The target is a phosphotransferase from Pseudomonadota.

Target sequence: MNTQTIPFSGLTPDTILAAVDSVGLLSDGRLLALNSYENRVYQVGIENAAPIIVKFYRPERWSDAAILEEHAFLAELADSELPITPALSFDGHTLFYCAGFRFALFPKQKWTRTRNSRLRNL

Starting binder sequence: DDDDEIELYVLVEALMLIAKGEEEKGEEVLEDDDDEYKELIKMVKKYAQKSPKSRKILIKIFEKLMKRAATSEFFKDPKIQSFIIEVLYELYLQ

Folding the sequences together gives this model.
Amino acid sequence: MNTQTIPFSGLTPDTILAAVDSVGLLSDGRLLALNSYENRVYQVGIENAAPIIVKFYRPERWSDAAILEEHAFLAELADSELPITPALSFDGHTLFYCAGFRFALFPKQKWTRTRNSRLRNL
Amino acid sequence: DDDDEIELYVLVEALMLIAKGEEEKGEEVLEDDDDEYKELIKMVKKYAQKSPKSRKILIKIFEKLMKRAATSEFFKDPKIQSFIIEVLYELYLQ
């Protein structure tokens, strides 16, 4: 029996919701897993507000510096009018910790849809 | 289709992971680096084939990454720069 920890063991629904709450948001219990490469990405419902996107970084794969460089690159892409949204800042920070996991938050707006069909017409 | 719109964020994530991995892992990651580059190329090709607009988006992203790699101490590894140039050539030739 291997004694190695599975990378995202312990990333339960309760832990995900607690992470979102820890930055001052009020999660409402809705949770949807989304596609990701090596990390884990969830859409989380927020009380009386639009849902938010939470990305949990794979343990021991990403340094804090690497995560912050990703956030800086995403901000540069967003400033260049590319279809990329930057990480949300809470109290001047974009990288957070909960229950041994590191995470960042993103707005939902650009994650699943393009602009509506009215803009495609003549 | 709509699922493929999420892949742009996944692609940027993979790019940043590969760019950082060589500085932080040292000798243990050498063989895995080649496989990661091959997987990233597959992701780039899949996204680029969706439309001419997707291809233009990728070109802009890789051009900005190349500028960052040329001026940032974070990305000064010549192997990362060569990879970016190779991808740009492939994207422009298509």

All structures and binding outcomes here come from computer prediction, and none has been measured in an experiment.

Problem 1. The starting binder is the first working design. It has no reliable pose, so its Asp2 and Glu13 have no known partners. What does D2L+E13M do?

Solution. It is predicted to weaken binding and is discarded. The pose stays uncertain, so contacts cannot explain why.

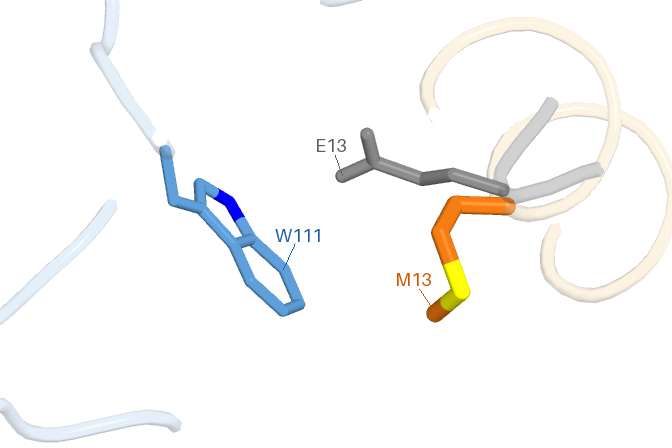
E13M near target Trp111, with the old binder overlaid on the new pose; old side chains are gray, new ones orange and target residues blue. Each close-up shows one of several predicted models, with close polar atoms joined by dashes; only those that persist from model to model count as bonds in the text.

Problem 2. Binder Glu13 and Met16, in helix 1, have no dependable contacts. How does E13K+M16R fare?

Solution. Making both positive is predicted to diminish binding. No clear pose emerges to suggest a reason, and the working design stands.

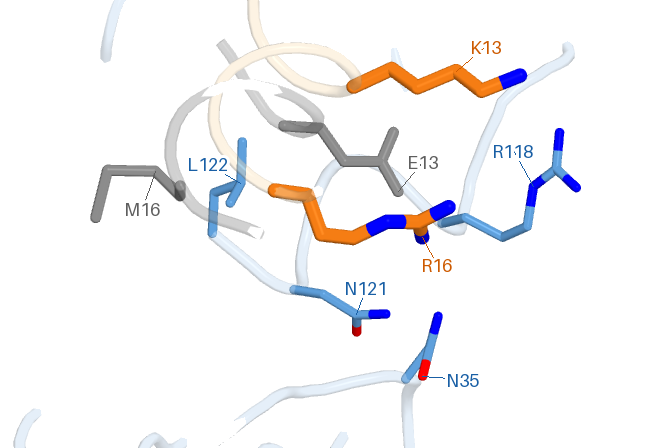
E13K+M16R with target Asn35, Arg118, Asn121 and Leu122, the old binder overlaid on the new pose.

Problem 3. Binder Tyr9, also in helix 1, has no established partner. What follows from Y9Q?

Solution. This change is predicted to boost binding and is kept. A pose appears, with Gln9 lying against target Thr85 and hydrogen bonding to its backbone. The flexible amide probably helps fix the helix in place.

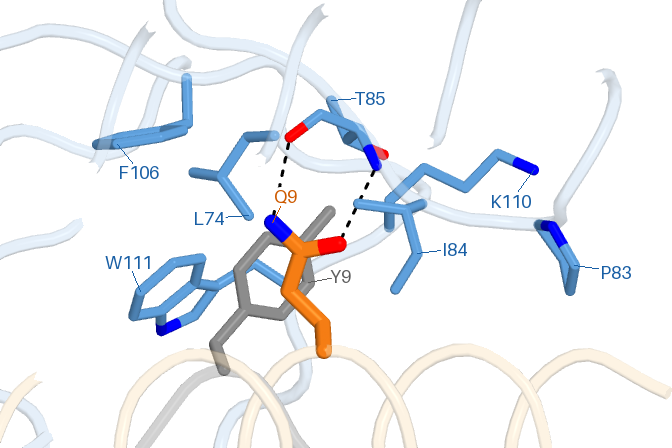
Y9Q with target Thr85 and neighbors including Pro83 and Ile84.

Problem 4. Binder Val12 rests on target Leu77 and Ile84. Binder Arg68, in helix 3, lies on target Phe73 and forms salt bridges with Glu69 and Glu76. What about V12A+R68L?

Solution. The pair is predicted to weaken binding and is dropped. The pose becomes uncertain again. Lost hydrophobic packing, lost charge pairing or both could be responsible.

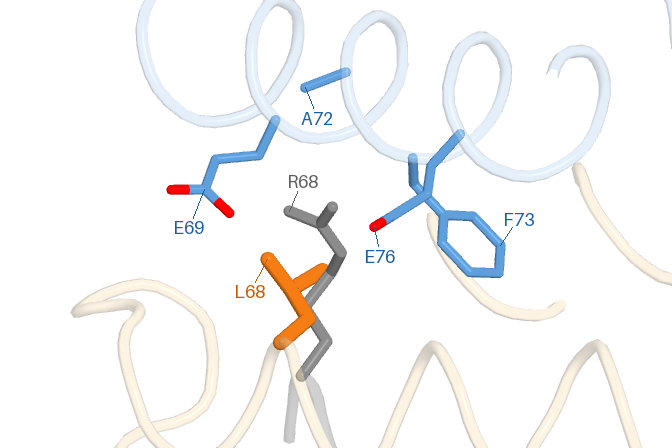
R68L with target Glu69, Ala72, Phe73 and Glu76.

Problem 5. Binder Leu17 sits against target Glu38 and Trp62, while loop residue Gly26 has no lasting contact. Does L17K+G26A matter?

Solution. Predicted binding is essentially unchanged, and the working design stays. Lys17 only grazes target Tyr37 and Trp62, Ala26 stays clear, and binder Glu24 leaves target Arg61 as the pose shifts. Leucine's packing seems dispensable in this setting.

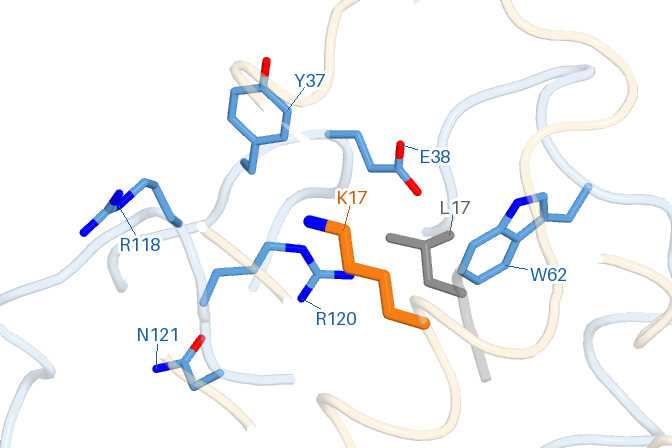
L17K with target residues including Tyr37, Glu38 and Trp62.

Problem 6. Binder Asp35 and Glu36, in helix 2, make no regular contact. Binder Lys64, in helix 3, pairs with target Glu76, touches Leu77 and hydrogen bonds to Ser80. What does D35P+E36L+K64L do?

Solution. The mutant is predicted to strengthen binding and becomes the working design. Leu36 meets target Tyr37, Leu64 lies on Glu76 and Leu77, and Pro35 brushes Arg118. Binder Glu23 also gains contacts with target Trp62 and Ser63. Burying hydrophobic surface may outweigh the lost, probably exposed polar bonds, though no single change can be credited.

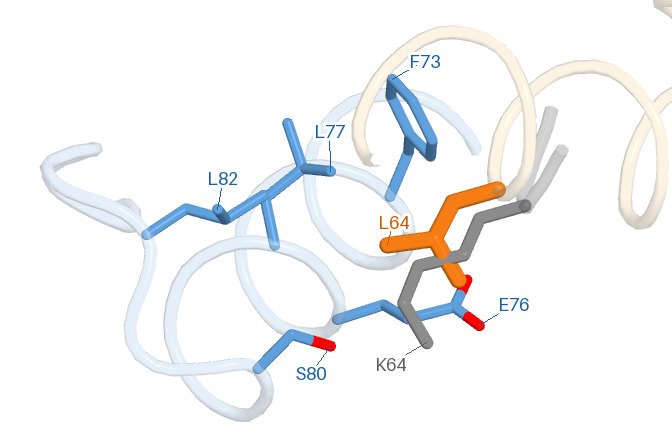
K64L with target Phe73, Glu76, Leu77, Ser80 and Leu82.

Problem 7. Binder Lys20, in the loop after helix 1, touches target Trp62 and Ala66, hydrogen bonds to the Ala66 backbone and pairs with Glu70. How does K20W fare?

Solution. Tryptophan is predicted to diminish binding and is rejected. It reaches target Trp62, Ala66, Glu69 and Phe73 and hydrogen bonds to Glu69, but the pose shifts. Binder Glu23 moves from target Trp62 and Ser63 to Arg61, close to the like-charged Glu38. The rigid ring may be too bulky to fit without disturbing its neighbors.

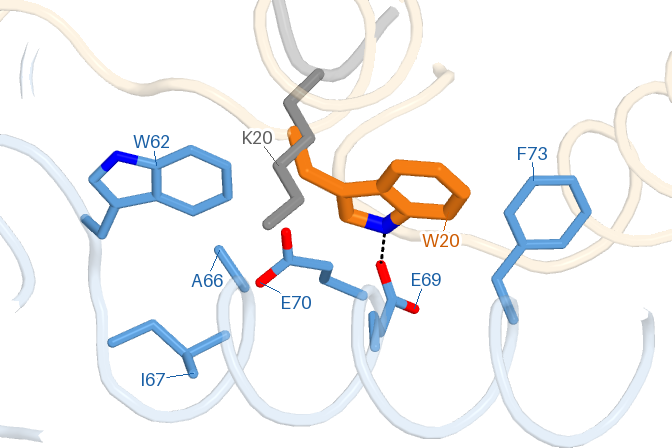
K20W with target residues including Trp62, Ala66, Glu69 and Phe73.

Problem 8. Binder Lys20 still holds target Trp62, Ala66 and Glu70, and binder Ile6, in helix 1, has no stable partner. What comes of I6Q+K20M?

Solution. These changes are predicted to boost binding, and both are kept. Met20 fits against target Trp62, Glu69 and Glu70, while Gln6 stays free. Binder Glu5, Gly21 and Glu22 gain contacts with target Trp111, Trp62 and Arg61, respectively. A slim, flexible, nonpolar chain plausibly suits position 20 even without a salt bridge, although Gln6 may contribute.

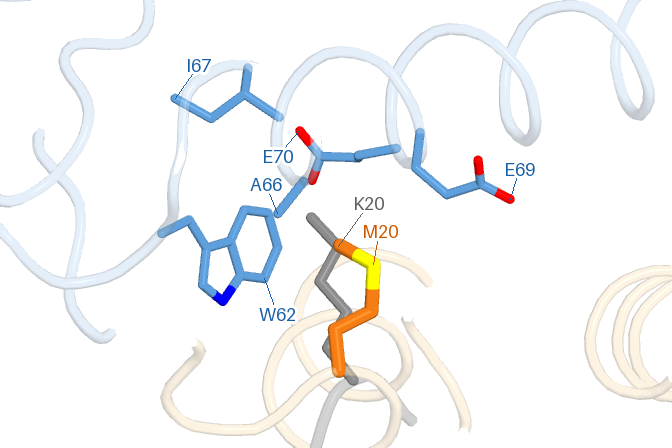
K20M with target Trp62, Ala66, Ile67, Glu69 and Glu70.

Problem 9. Binder Asp3 has no regular partner, Glu5 touches target Pro83 and Trp111, and Met20 touches target Trp62, Glu69 and Glu70. What does D3E+E5V+M20Q do?

Solution. It is predicted to weaken binding sharply and is discarded. The binder adopts a different pose, in which none of the new residues holds a contact. Shortening residue 5 and making residue 20 polar may each remove a support.

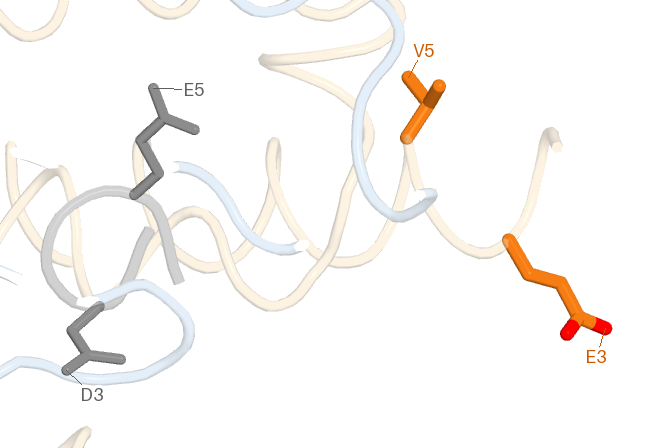
E5V and D3E, with the old binder overlaid on the new pose and no target residue near enough to draw.

Problem 10. Binder Glu13 only skims target Ser36, Tyr37, Asn39 and Lys55. Binder Phe75, in a loop, leans on target Glu69. What is the effect of E13W+F75M?

Solution. The pair is predicted to strengthen binding and is carried forward. Trp13 nestles against target Val41, Lys55 and Phe106, whereas Met75 hardly reaches Glu69. Binder Val12 gains target Phe73 and Gln9 bonds to the Thr85 backbone again, though a few other contacts fade. The likeliest explanation is that the large ring covers a mostly hydrophobic patch on the target's strands.

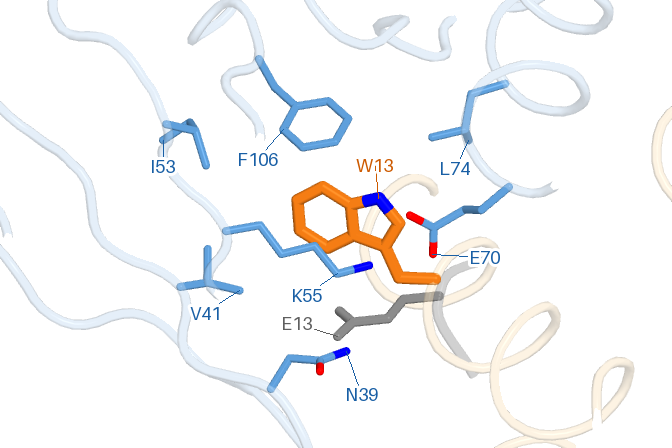
E13W with target residues including Val41, Lys55 and Phe106.

Problem 11. Binder Trp13 covers target Val41, Lys55 and Phe106, and binder Leu65, in helix 3, touches target Phe73. How does W13E+L65A compare?

Solution. The mutant is predicted to diminish binding and is dropped. Glu13 hydrogen bonds to target Asn39 and forms a salt bridge with Lys55, and Ala65 still touches Phe73. Binder Glu5 loses target Pro83, and Ile61 loses Leu77. The polar bonds apparently cannot replace the ring's packing, though the smaller Ala65 may share the blame.

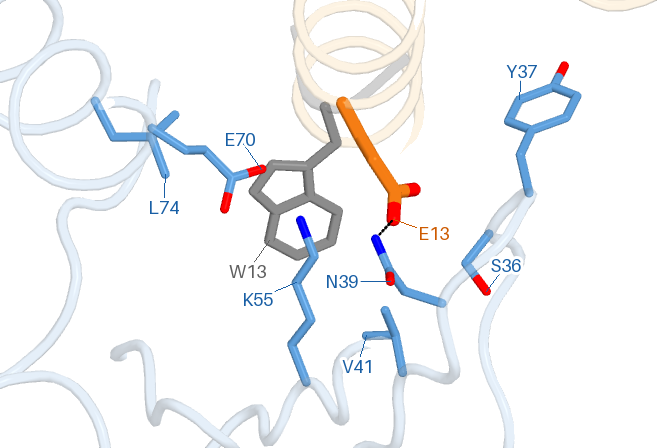
W13E with target residues including Asn39, Val41 and Lys55.

Problem 12. In the binder's loop, Gly21 lightly touches target Arg61 and Trp62, and Lys25 has no lasting contact. What does G21E+K25I do?

Solution. Predicted binding weakens, so neither change stays. Ile25 reaches target Arg61, but Glu21 finds no partner, binder Glu22 loses Arg61, and Met20 loses target Glu70. The loop may need a backbone shape that glycine adopts more easily.

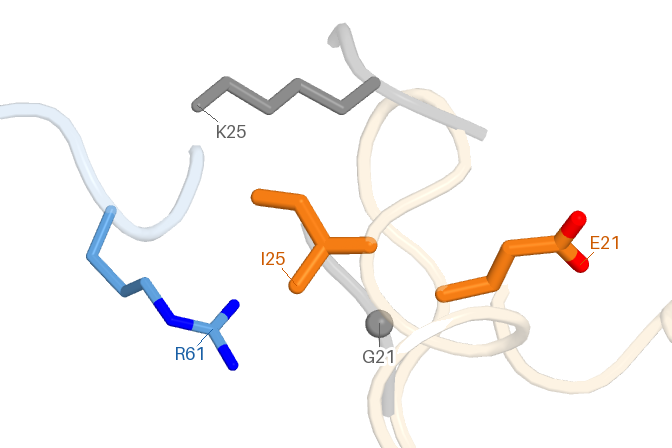
G21E+K25I with target Arg61.

Problem 13. Binder Glu5 touches target Pro83. Binder Arg68 lies on target Glu69, Ala72 and Phe73, with salt bridges to Glu69 and Glu76. What about E5R+R68N?

Solution. Predicted binding holds about level, and the working design is retained. Arg5 keeps target Pro83 and hydrogen bonds to the Lys110 backbone, Asn68 hydrogen bonds to target Glu76, and binder Met20 loses Glu70. Either the salt bridges matter little or the new bonds offset their loss.

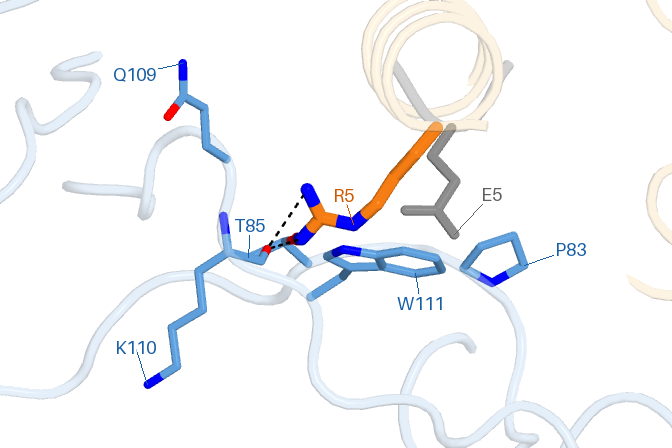
E5R with target Pro83, Thr85, Gln109, Lys110 and Trp111.

Problem 14. Binder Met16 lies against target Glu70 and Phe73, Glu39 against target Tyr37, and Lys60 against target Leu82. How does M16R+E39Y+K60L fare?

Solution. It is predicted to diminish binding greatly and is rejected. No reliable pose remains. Burying arginine's charge beside target Phe73 could be costly despite the nearby Glu70, but either other change could also be at fault.

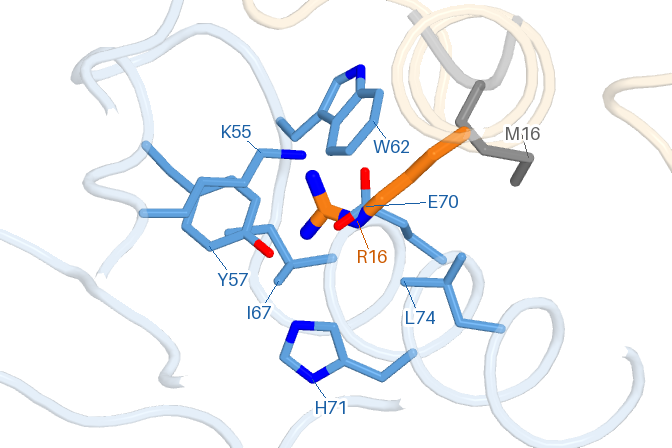
M16R near target residues including Trp62, Glu70 and Leu74, with the mutant overlaid on the earlier design's pose.

Problem 15. Binder Val12 sits among target Phe73, Leu77 and Ile84, and binder Lys60, in helix 3, touches target Leu82. What follows from V12L+K60L?

Solution. Together they are predicted to weaken binding severely and are discarded. Leu12 trades target Phe73 for Leu74, Leu60 keeps Leu82, and binder Leu17 and Glu22 both lose target Arg61. The larger Leu12 may nudge helix 1 out of position. However, K60L also features in the preceding large loss, so it is equally suspect.

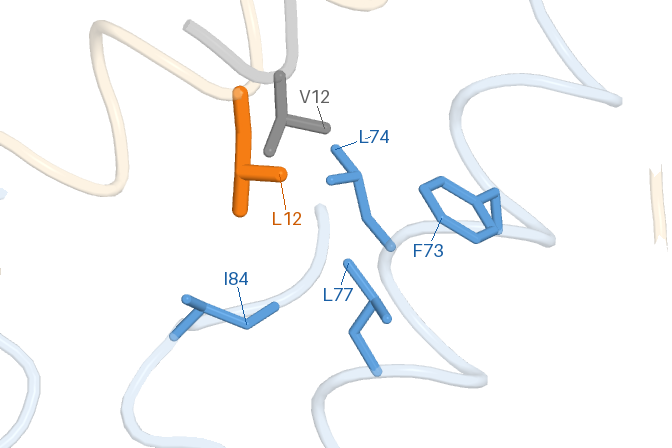
V12L with target Phe73, Leu74, Leu77 and Ile84.

Problem 16. Binder Glu22, in the loop, rests against target Arg61. What does E22V do?

Solution. Predicted binding scarcely moves, and the change is not adopted. Val22 makes no lasting contact and binder Leu17 loses its backbone bond to target Arg61, but binder Glu24 forms a salt bridge with that arginine. Binder Trp13 also gains target Leu74, and Met75 gains Glu69. These gains may balance the losses.

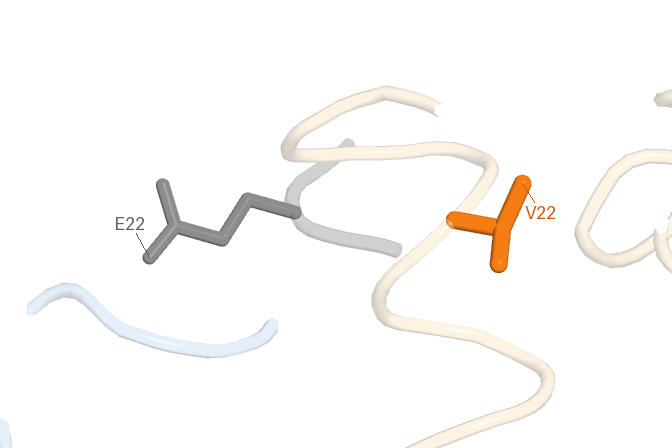
E22V, with the old binder overlaid on the new pose and no target residue near enough to draw.

Problem 17. Binder Val10, in helix 1, just grazes target Tyr37. How does V10N compare?

Solution. Asparagine is predicted to diminish binding and is dropped. It only brushes target Asn35 and Tyr37. Binder Glu5 gains target Trp111, but Met20 loses Glu70, and Glu22 approaches the like-charged target Glu38. The local contacts explain little; asparagine, a poor helix former, may unsettle helix 1.

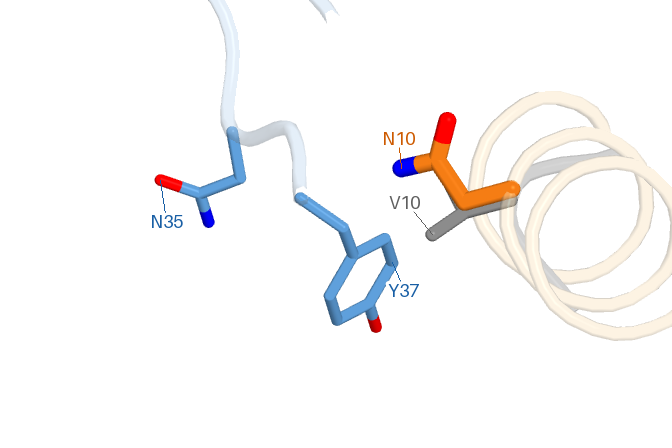
V10N with target Asn35 and Tyr37.

The best design overall is the mutant from Problem 10, carrying I6Q+Y9Q+E13W+K20M+D35P+E36L+K64L+F75M. It has a confidently modelled interface and is predicted to bind far more strongly than the start.

Final binder sequence: DDDDEQELQVLVWALMLIAMGEEEKGEEVLEDDDPLYKELIKMVKKYAQKSPKSRKILIKIFELLMKRAATSEFMKDPKIQSFIIEVLYELYLQ

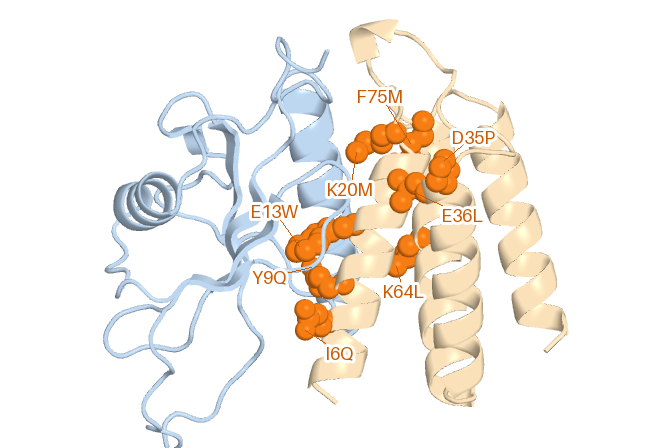
The whole final complex, with the target pale blue, the binder pale orange and side chains that differ from the start as orange spheres.

The predictions favor a largely hydrophobic interface with a polar anchor, binder Gln9, bonded to target Thr85. Along binder helix 1, they favor a large aromatic at 13 for target Val41, Lys55 and Phe106, a compact valine at 12 for Phe73, Leu77 and Ile84, and methionine at 16 for Glu70 and Phe73. Binder position 20 does best with a flexible nonpolar chain beside target Trp62.

Binder helix 3 adds aliphatic side chains at 57, 61, 64 and 65, over target Phe73, Leu77, Leu82 and Pro83, while Leu36 in helix 2 covers target Tyr37. Charge pairing at the edges, through binder position 22 or 68, appears more negotiable.

The predictions argue against tryptophan at binder position 20 and asparagine at 10. Less certainly, because these changes come in groups, they discourage resizing Val12, placing a charge at 13 or 16, putting glutamine at 20, or replacing Gly21 or Lys60.